Mutating a nanobody against a Paenibacillus STAS-like domain-containing protein

The target was a STAS-like domain-containing protein from Paenibacillus.

Target sequence: MEIKIQNIVGDNCITREDGQKVYELIFPLLQRKDVVTLDFNNIGVFTSPFLNSAIGPLFKDFSREELREQLLFVNINSVGKSLMKIVIENSSRYYSDEKFRKVHDDILSENEDDGEEN

Starting nanobody, numbered sequentially along the chain: QVQLQESGGGLVQAGGSLRLSCAASGGIFSLRIMGWFRQAPGKEREFVAASVRSGGSTYYADSVRGRFTISRDNAKNTVYLEMNSLKPEDTAVYYCAAENEPWFILNDADQYGFWGQGTQVTVSS

Predicted starting complex, target first:
Amino acid sequence: MEIKIQNIVGDNCITREDGQKVYELIFPLLQRKDVVTLDFNNIGVFTSPFLNSAIGPLFKDFSREELREQLLFVNINSVGKSLMKIVIENSSRYYSDEKFRKVHDDILSENEDDGEEN
Amino acid sequence: QVQLQESGGGLVQAGGSLRLSCAASGGIFSLRIMGWFRQAPGKEREFVAASVRSGGSTYYADSVRGRFTISRDNAKNTVYLEMNSLKPEDTAVYYCAAENEPWFILNDADQYGFWGQGTQVTVSS
Repeated sequence: MEIKIQNIVGDNCITREDGQKVYELIFPLLQRKDVVTLDFNNIGVFTSPFLNSAIGPLFKDFSREELREQLLFVNINSVGKSLMKIVIENSSRYYSDEKFRKVHDDILSENEDDGEEN
Repeated sequence: QVQLQESGGGLVQAGGSLRLSCAASGGIFSLRIMGWFRQAPGKEREFVAASVRSGGSTYYADSVRGRFTISRDNAKNTVYLEMNSLKPEDTAVYYCAAENEPWFILNDADQYGFWGQGTQVTVSS
């Protein structure tokens, strides 16, 4: 399924609020195991707040492998590509570490060295 | 090491058809994305089409949409490009490309880690 980002947010990917709109549109599609292609054609400006709110929270509910299989991109300009790479790496690490830390903290109070979650 | 080998290029008259093939060999496979790029003399390499293994999704450059069809045989790790209604501006070296990395931008050549040597397609008027 192809989604044209310009139709959702206009010519620029700037605000967290617009990023949230994209997240809310794609989340249920990913839950259904749909392959989603995000088309950034005609997007001139990208920001980290936009990409962090559109893409970052997906790592809370989907594994890296699930998103690798289901979430694809086209027509991202050079700035957007650089920012997307950073957002994906940071979000993947953040939510993996958060899950790991919660499990690890609970287990470490019992002197167990076991990071099985993630 | 993964190796990609193109075939099926040649000389054809405008309005004609060609079918390109690209076979992947020499490695362990789960090539998630296979696609085609082309480069005309004096121009930058441009995206033509991609096929995603999961869900059978395809994506086309606007300049070829409706005229070209990409397909793949996952059992053979082979991708095909059926090229119809060819125009002189389709003249280029056509490159097969493939990638397994996550977070993929389908029409960005820098994202593809595996490349063939190219096959020449020449469309005469």

All structures and outcomes here were computed, and none was confirmed by experiment.

According to the structural model, p.Tyr59Phe/p.Leu106Ile sharply decreased binding. The binder's Tyr59, in CDR2, had rested against target Glu2 and Val74 and hydrogen-bonded to Asn75. Its Leu106, in CDR3, had covered target Leu72 and Val74 while pairing backbones with Phe73. The mutant could not be placed reliably, so the missing hydroxyl, the new branching beside a paired backbone, or both could have been responsible.

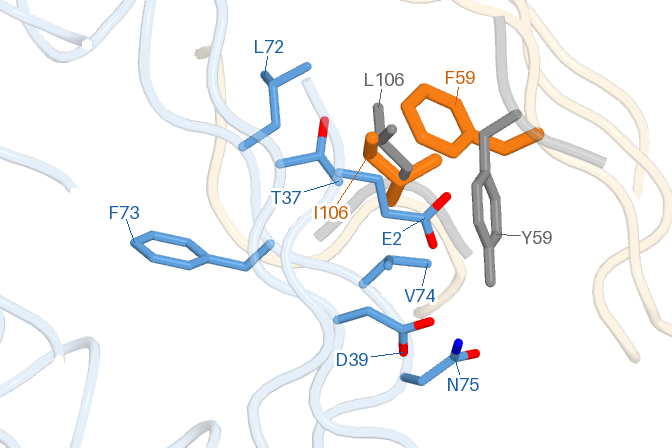
p.Tyr59Phe/p.Leu106Ile near target Glu2, Leu72, Phe73, Val74 and Asn75, with old side chains gray, new ones orange and target residues blue. Only one of the repeated predictions is pictured each time, with dashes for its possible hydrogen bonds; the discussion ignores those that don't recur across predictions.

The p.Phe104Leu/p.Asp108Asn mutant showed greatly reduced predicted binding. In CDR3, Phe104 had made a backbone hydrogen bond with target Phe73, and Asp108 a salt bridge with target Lys81. Again no dependable binding mode emerged. Asparagine lacks the charge for that bridge, though the two mutations could not be judged separately.

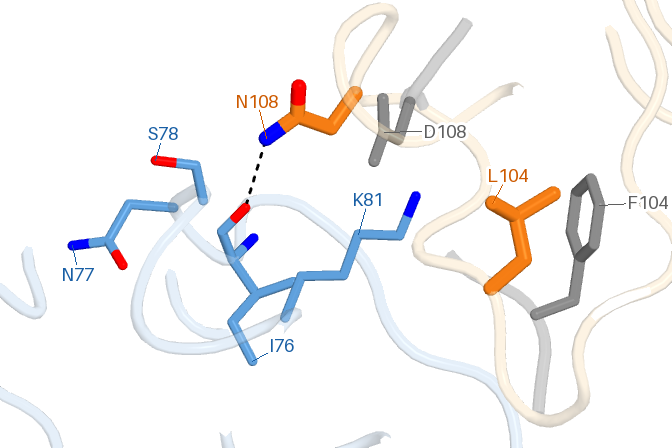
p.Phe104Leu/p.Asp108Asn beside target Ile76, Asn77, Ser78 and Lys81.

p.Ser54Thr/p.Asp110Glu was likely a wash. In CDR2, threonine kept the serine's hydrogen bond to target Glu69 and added some packing against it. In CDR3, the longer Glu110 formed a salt bridge with target Lys81, which Asp110 had only grazed. The extra contacts brought no net gain, and the starting design remained the incumbent.

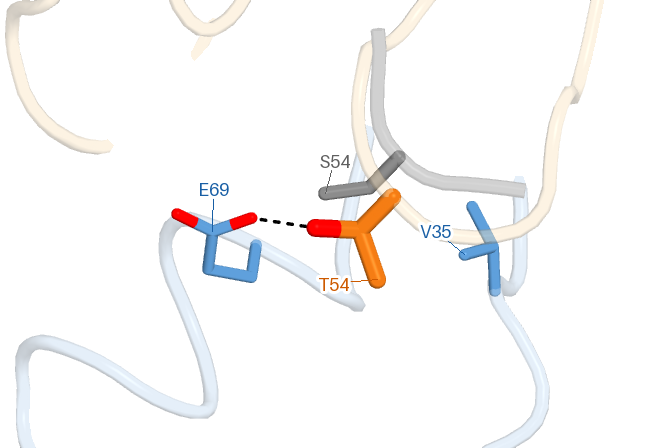
The p.Ser54Thr site with target Val35 and Glu69.

Carrying p.Asn100Tyr, the modelled complex appeared about as stable as the incumbent. Asn100, in CDR3, had been linked to target Arg68 by a backbone hydrogen bond, whereas the tyrosine found no lasting partner. Binder Ile105 also lost touch with target Phe73. Both contacts seemed dispensable, but the mutation was not kept.

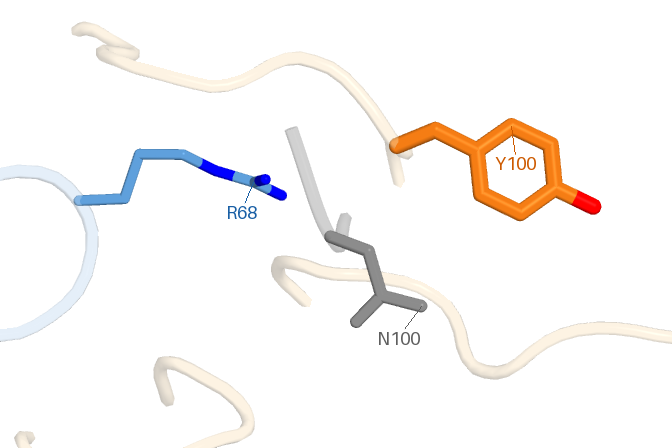
p.Asn100Tyr next to target Arg68.

With p.Tyr59Arg, the nanobody was likely a poorer binder than the incumbent. Arginine could in principle have paired with target Glu2, but the prediction settled on no clear arrangement. A flexible, charged chain was presumably a poor substitute for a ring that lay against target Val74 and offered a hydroxyl to Asn75.

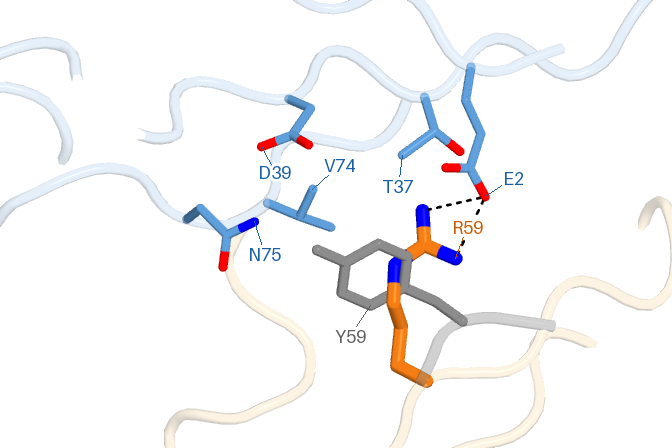
p.Tyr59Arg among target Glu2, Thr37, Asp39, Val74 and Asn75.

The model indicated that p.Arg32Tyr/p.Ile105Val increased binding, and this mutant became the incumbent. Arg32, in CDR1, had formed a salt bridge with target Glu69 but also pressed against the like-charged Arg68. Tyr32 made no persistent contact, while binder Arg53 came to lie against Glu69, itself close to Arg68. In CDR3, Val105 kept the isoleucine's contacts with target Phe73, Ile76 and Lys81 and added Val74. Either a better arrangement of charges or the fit of the smaller side chain could have helped.

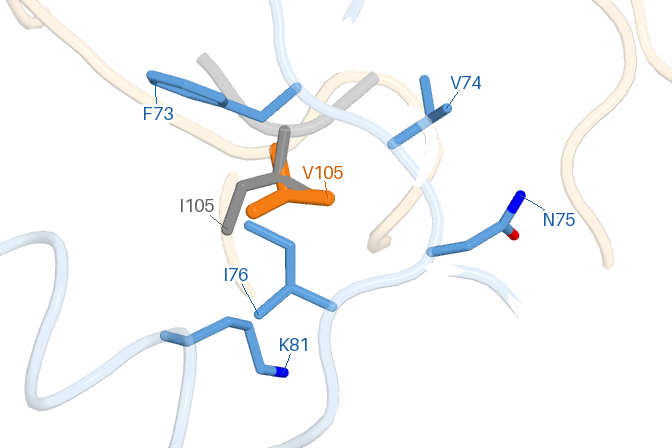
The p.Ile105Val site with target Phe73, Val74, Ile76 and Lys81.

The p.Val52Leu/p.Arg53Glu mutant showed much weaker binding in the prediction. In CDR2, Glu53 turned the repulsion from target Arg68 into a salt bridge, but now faced the like-charged Glu69. Leu52 kept the valine's contact with target Leu72 and also reached Glu69. Elsewhere, binder Tyr59 lost target Glu2 and binder Leu106 lost target Val74. The added bulk or the exchange of one charge conflict for another may have shifted the binder.

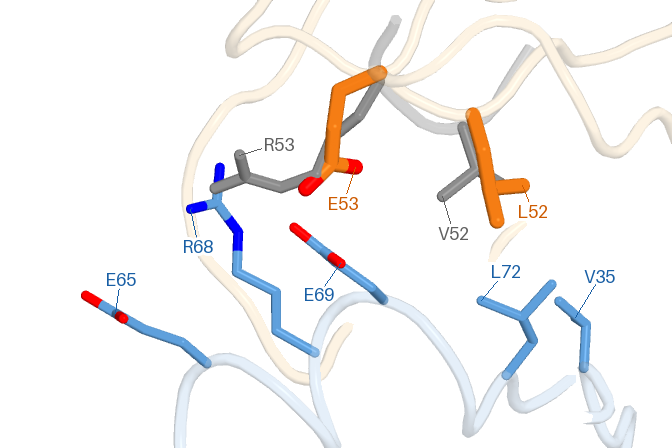
p.Val52Leu/p.Arg53Glu facing target Arg68, Glu69 and Leu72.

p.Trp103Ile was likely a major setback. This CDR3 tryptophan had nestled among target Phe59, Leu67, Phe73 and Ile88, flanked by Arg64 and Arg68, and without it the model found no convincing complex. Isoleucine is hydrophobic too, but was probably far too small to fill a pocket suited to a broad, flat indole.

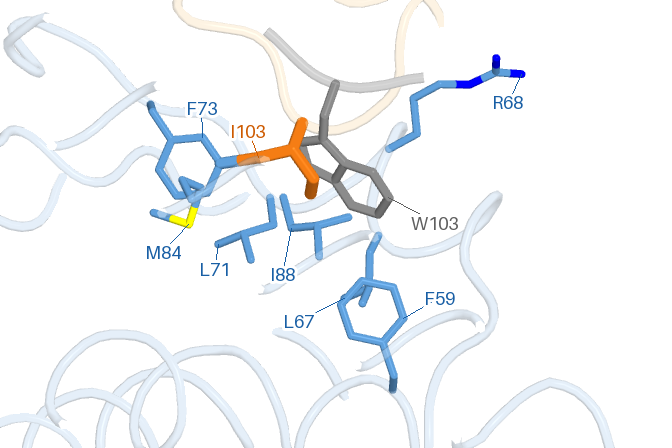
p.Trp103Ile surrounded by target Phe59, Leu67, Arg68, Phe73 and Ile88.

With p.Asp108Glu, the predicted complex looked far less stable than the incumbent. Asp108 had lain against target Lys81 and formed a salt bridge with it, whereas glutamate only brushed Lys81 and Ile76. The charge was unchanged, which suggested that the extra methylene put the carboxylate in the wrong place.

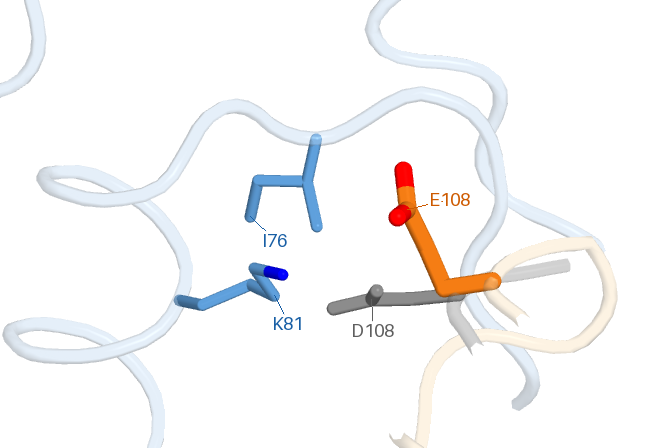
p.Asp108Glu near target Ile76 and Lys81.

p.Pro102Asp likely gave a better binder than the incumbent and was carried forward. The CDR3 proline had simply leaned on target Arg64 and Arg68. Aspartate stayed against Arg68 and formed salt bridges with both. These arginines sit about a turn apart on a helix, apparently making a positive patch well suited to a carboxylate.

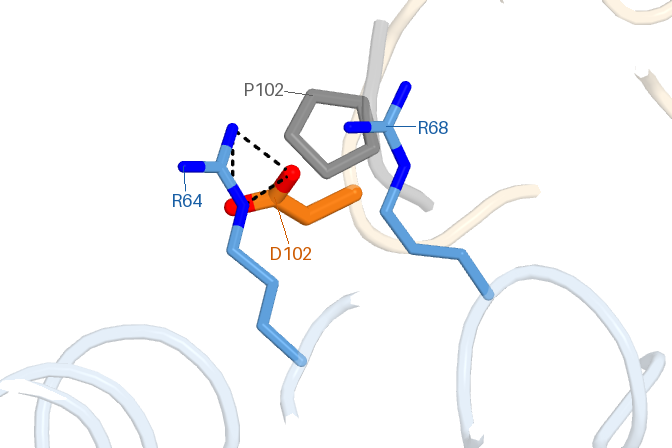
p.Pro102Asp with target Arg64 and Arg68.

In the structural model, p.Ser54Arg/p.Asn107Ser weakened binding considerably. Arg54 replaced the hydrogen bond to target Glu69 with a salt bridge, while binder Arg53 lost its contact there. In CDR3, Ser107 kept a hydrogen bond to the backbone of target Asn75, but gave up the asparagine's bond to that side chain and its contact with Val74. Binder Trp103 gained contact with target Phe73. The shorter reach at 107 or crowding of neighbouring arginines could have outweighed the gains.

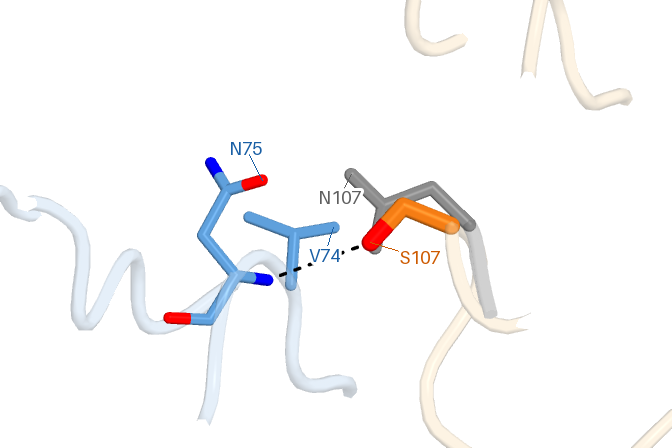
The p.Asn107Ser site with target Val74 and Asn75.

The p.Leu31Arg/p.Ser57Val mutant showed reduced computed binding. Leu31, in CDR1, had only skimmed target Arg68, and arginine put a like charge beside it. In CDR2, Val57 touched target Val35 as the serine had, but binder Ser54 lost its hydrogen bond to target Glu69. Repulsion was a plausible cause, although it was not tested alone.

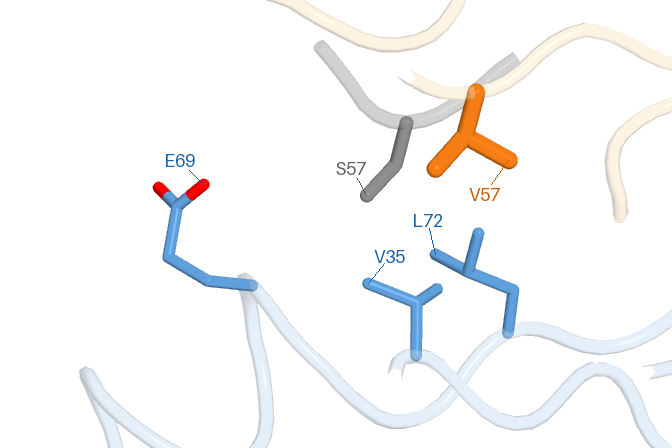
The p.Ser57Val site with target Val35, Glu69 and Leu72.

p.Asp108Gly was probably a step backward. Glycine lost the salt bridge to target Lys81 and made no stable contact of its own. Binder Asp110 took over the bridge, while Ser54 again let go of target Glu69. The stand-in apparently could not fully replace an aspartate at 108.

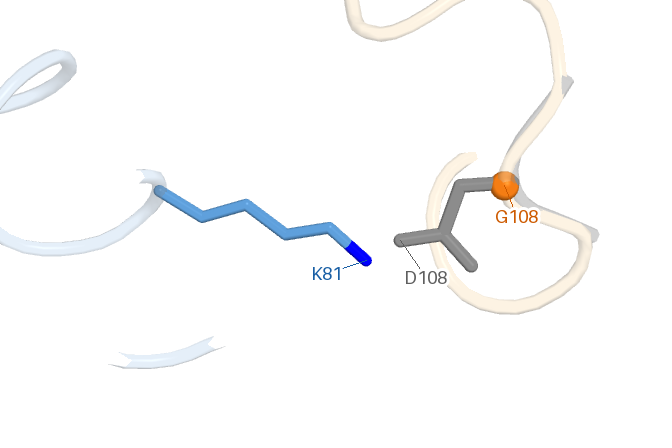
p.Asp108Gly opposite target Lys81.

Carrying p.Phe104Pro, the computed complex appeared more stable, and it became the new incumbent. By this stage Phe104 made only glancing contact with target Phe73, as did the proline. The changes came nearby in CDR3: Glu101 gained a salt bridge with target Lys85, and Trp103 gained hydrogen bonds to the backbone of target Leu67 and Leu71. Proline restricts the backbone, so it may have held the loop in a shape that seated these neighbours better.

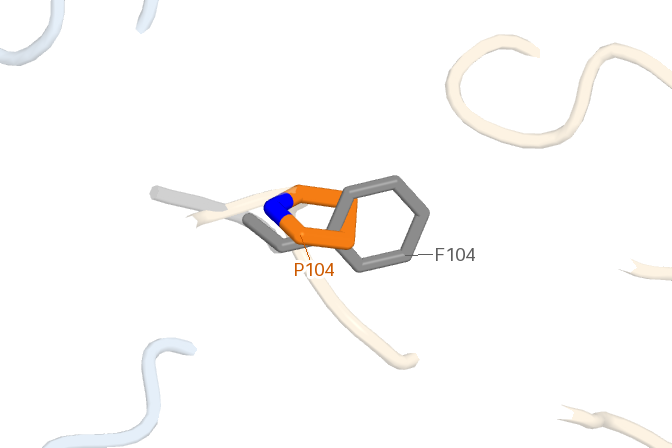
p.Phe104Pro, with no target residue close enough to be drawn.

With p.Ser57Thr, the binder was likely on par with the incumbent. Threonine kept the contact with target Val35, reached Leu72 and hydrogen-bonded to the backbone of Glu69. The contacts did not explain why this brought no benefit, and serine was retained.

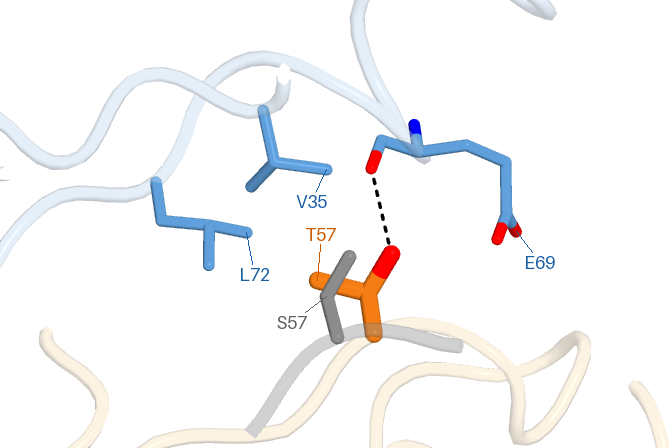
p.Ser57Thr beside target Val35, Glu69 and Leu72.

According to the model, p.Ser57Asp left binding essentially unaffected and was not adopted. Aspartate rested against target Val35, like serine, and found no charged partner. Position 57 thus seemed tolerant of small polar side chains, charged or not.

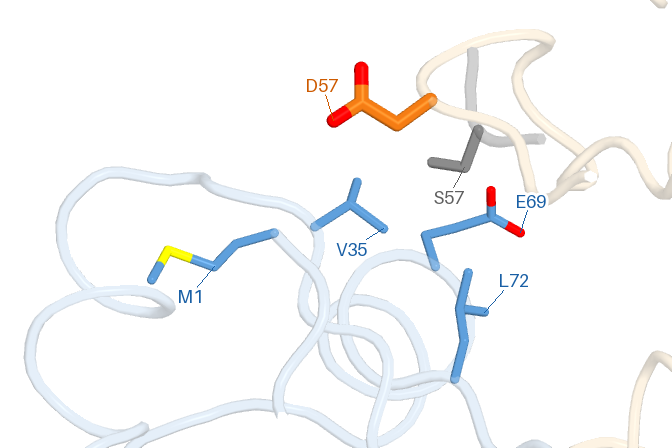
p.Ser57Asp near target Met1, Val35, Glu69 and Leu72.

The p.Val105Met mutant showed a large drop in predicted binding. Valine had sat against target Val74, Ile76 and Lys81. Methionine kept the latter two and reached Phe73 and Met84, but left Val74, and binder Trp103 lost its hydrogen bond to the backbone of target Leu67. The long chain may have nudged CDR3 out of a fit that compact, branched valine or isoleucine allowed.

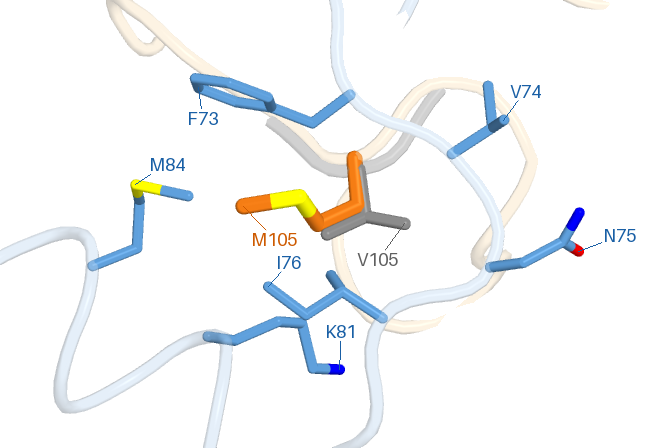
p.Val105Met among target Phe73, Val74, Ile76, Lys81 and Met84.

The best design overall was therefore p.Arg32Tyr/p.Pro102Asp/p.Phe104Pro/p.Ile105Val. It was predicted to bind far better than the starting nanobody, with a confidently modelled interface.

Final sequence: QVQLQESGGGLVQAGGSLRLSCAASGGIFSLYIMGWFRQAPGKEREFVAASVRSGGSTYYADSVRGRFTISRDNAKNTVYLEMNSLKPEDTAVYYCAAENEDWPVLNDADQYGFWGQGTQVTVSS

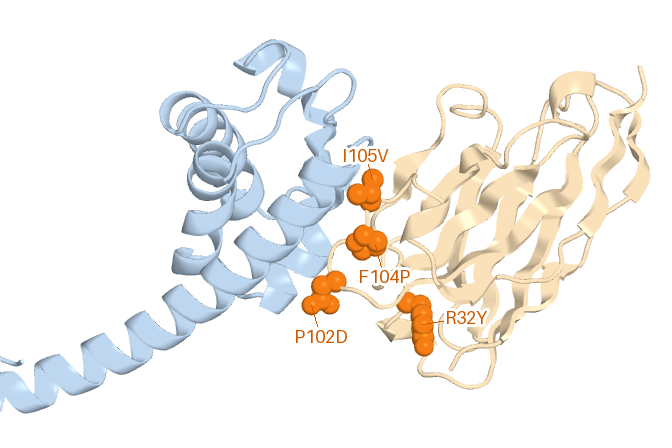
The whole final complex, with the target pale blue, the binder pale orange and side chains that differ from the start as orange spheres.

Against this target, the predictions favored an interface carried mainly by CDR3. They called for a large aromatic, tryptophan, at binder position 103, in the pocket lined by target Phe59, Leu67, Phe73 and Ile88, with proline beside it at 104. Along the target's Leu72 to Val74 strand and the following loop, the preferred design had a compact hydrophobe at 105, leucine at 106 pairing backbones with Phe73, and asparagine at 107 bonding to Asn75, though the last two were only changed in double mutants. Acidic side chains suited the target's basic helices: binder Asp102 for Arg64 and Arg68, Glu101 for Lys85, and specifically aspartate at 108 for Lys81.

Outside CDR3, the predictions favored tyrosine at binder position 59 over target Glu2, Thr37 and Val74, and a small hydroxyl side chain at 54 for Glu69. Binder Val52 covered target Leu72, and framework Arg65 paired with Glu2, while position 57 allowed some freedom. They argued against shrinking Trp103, lengthening 105, lengthening or removing the acid at 108, and putting arginine at 59. More tentatively, they disfavored positive charge in CDR1 near target Arg68, and added bulk at 52 combined with an acid at 53 beside target Glu69.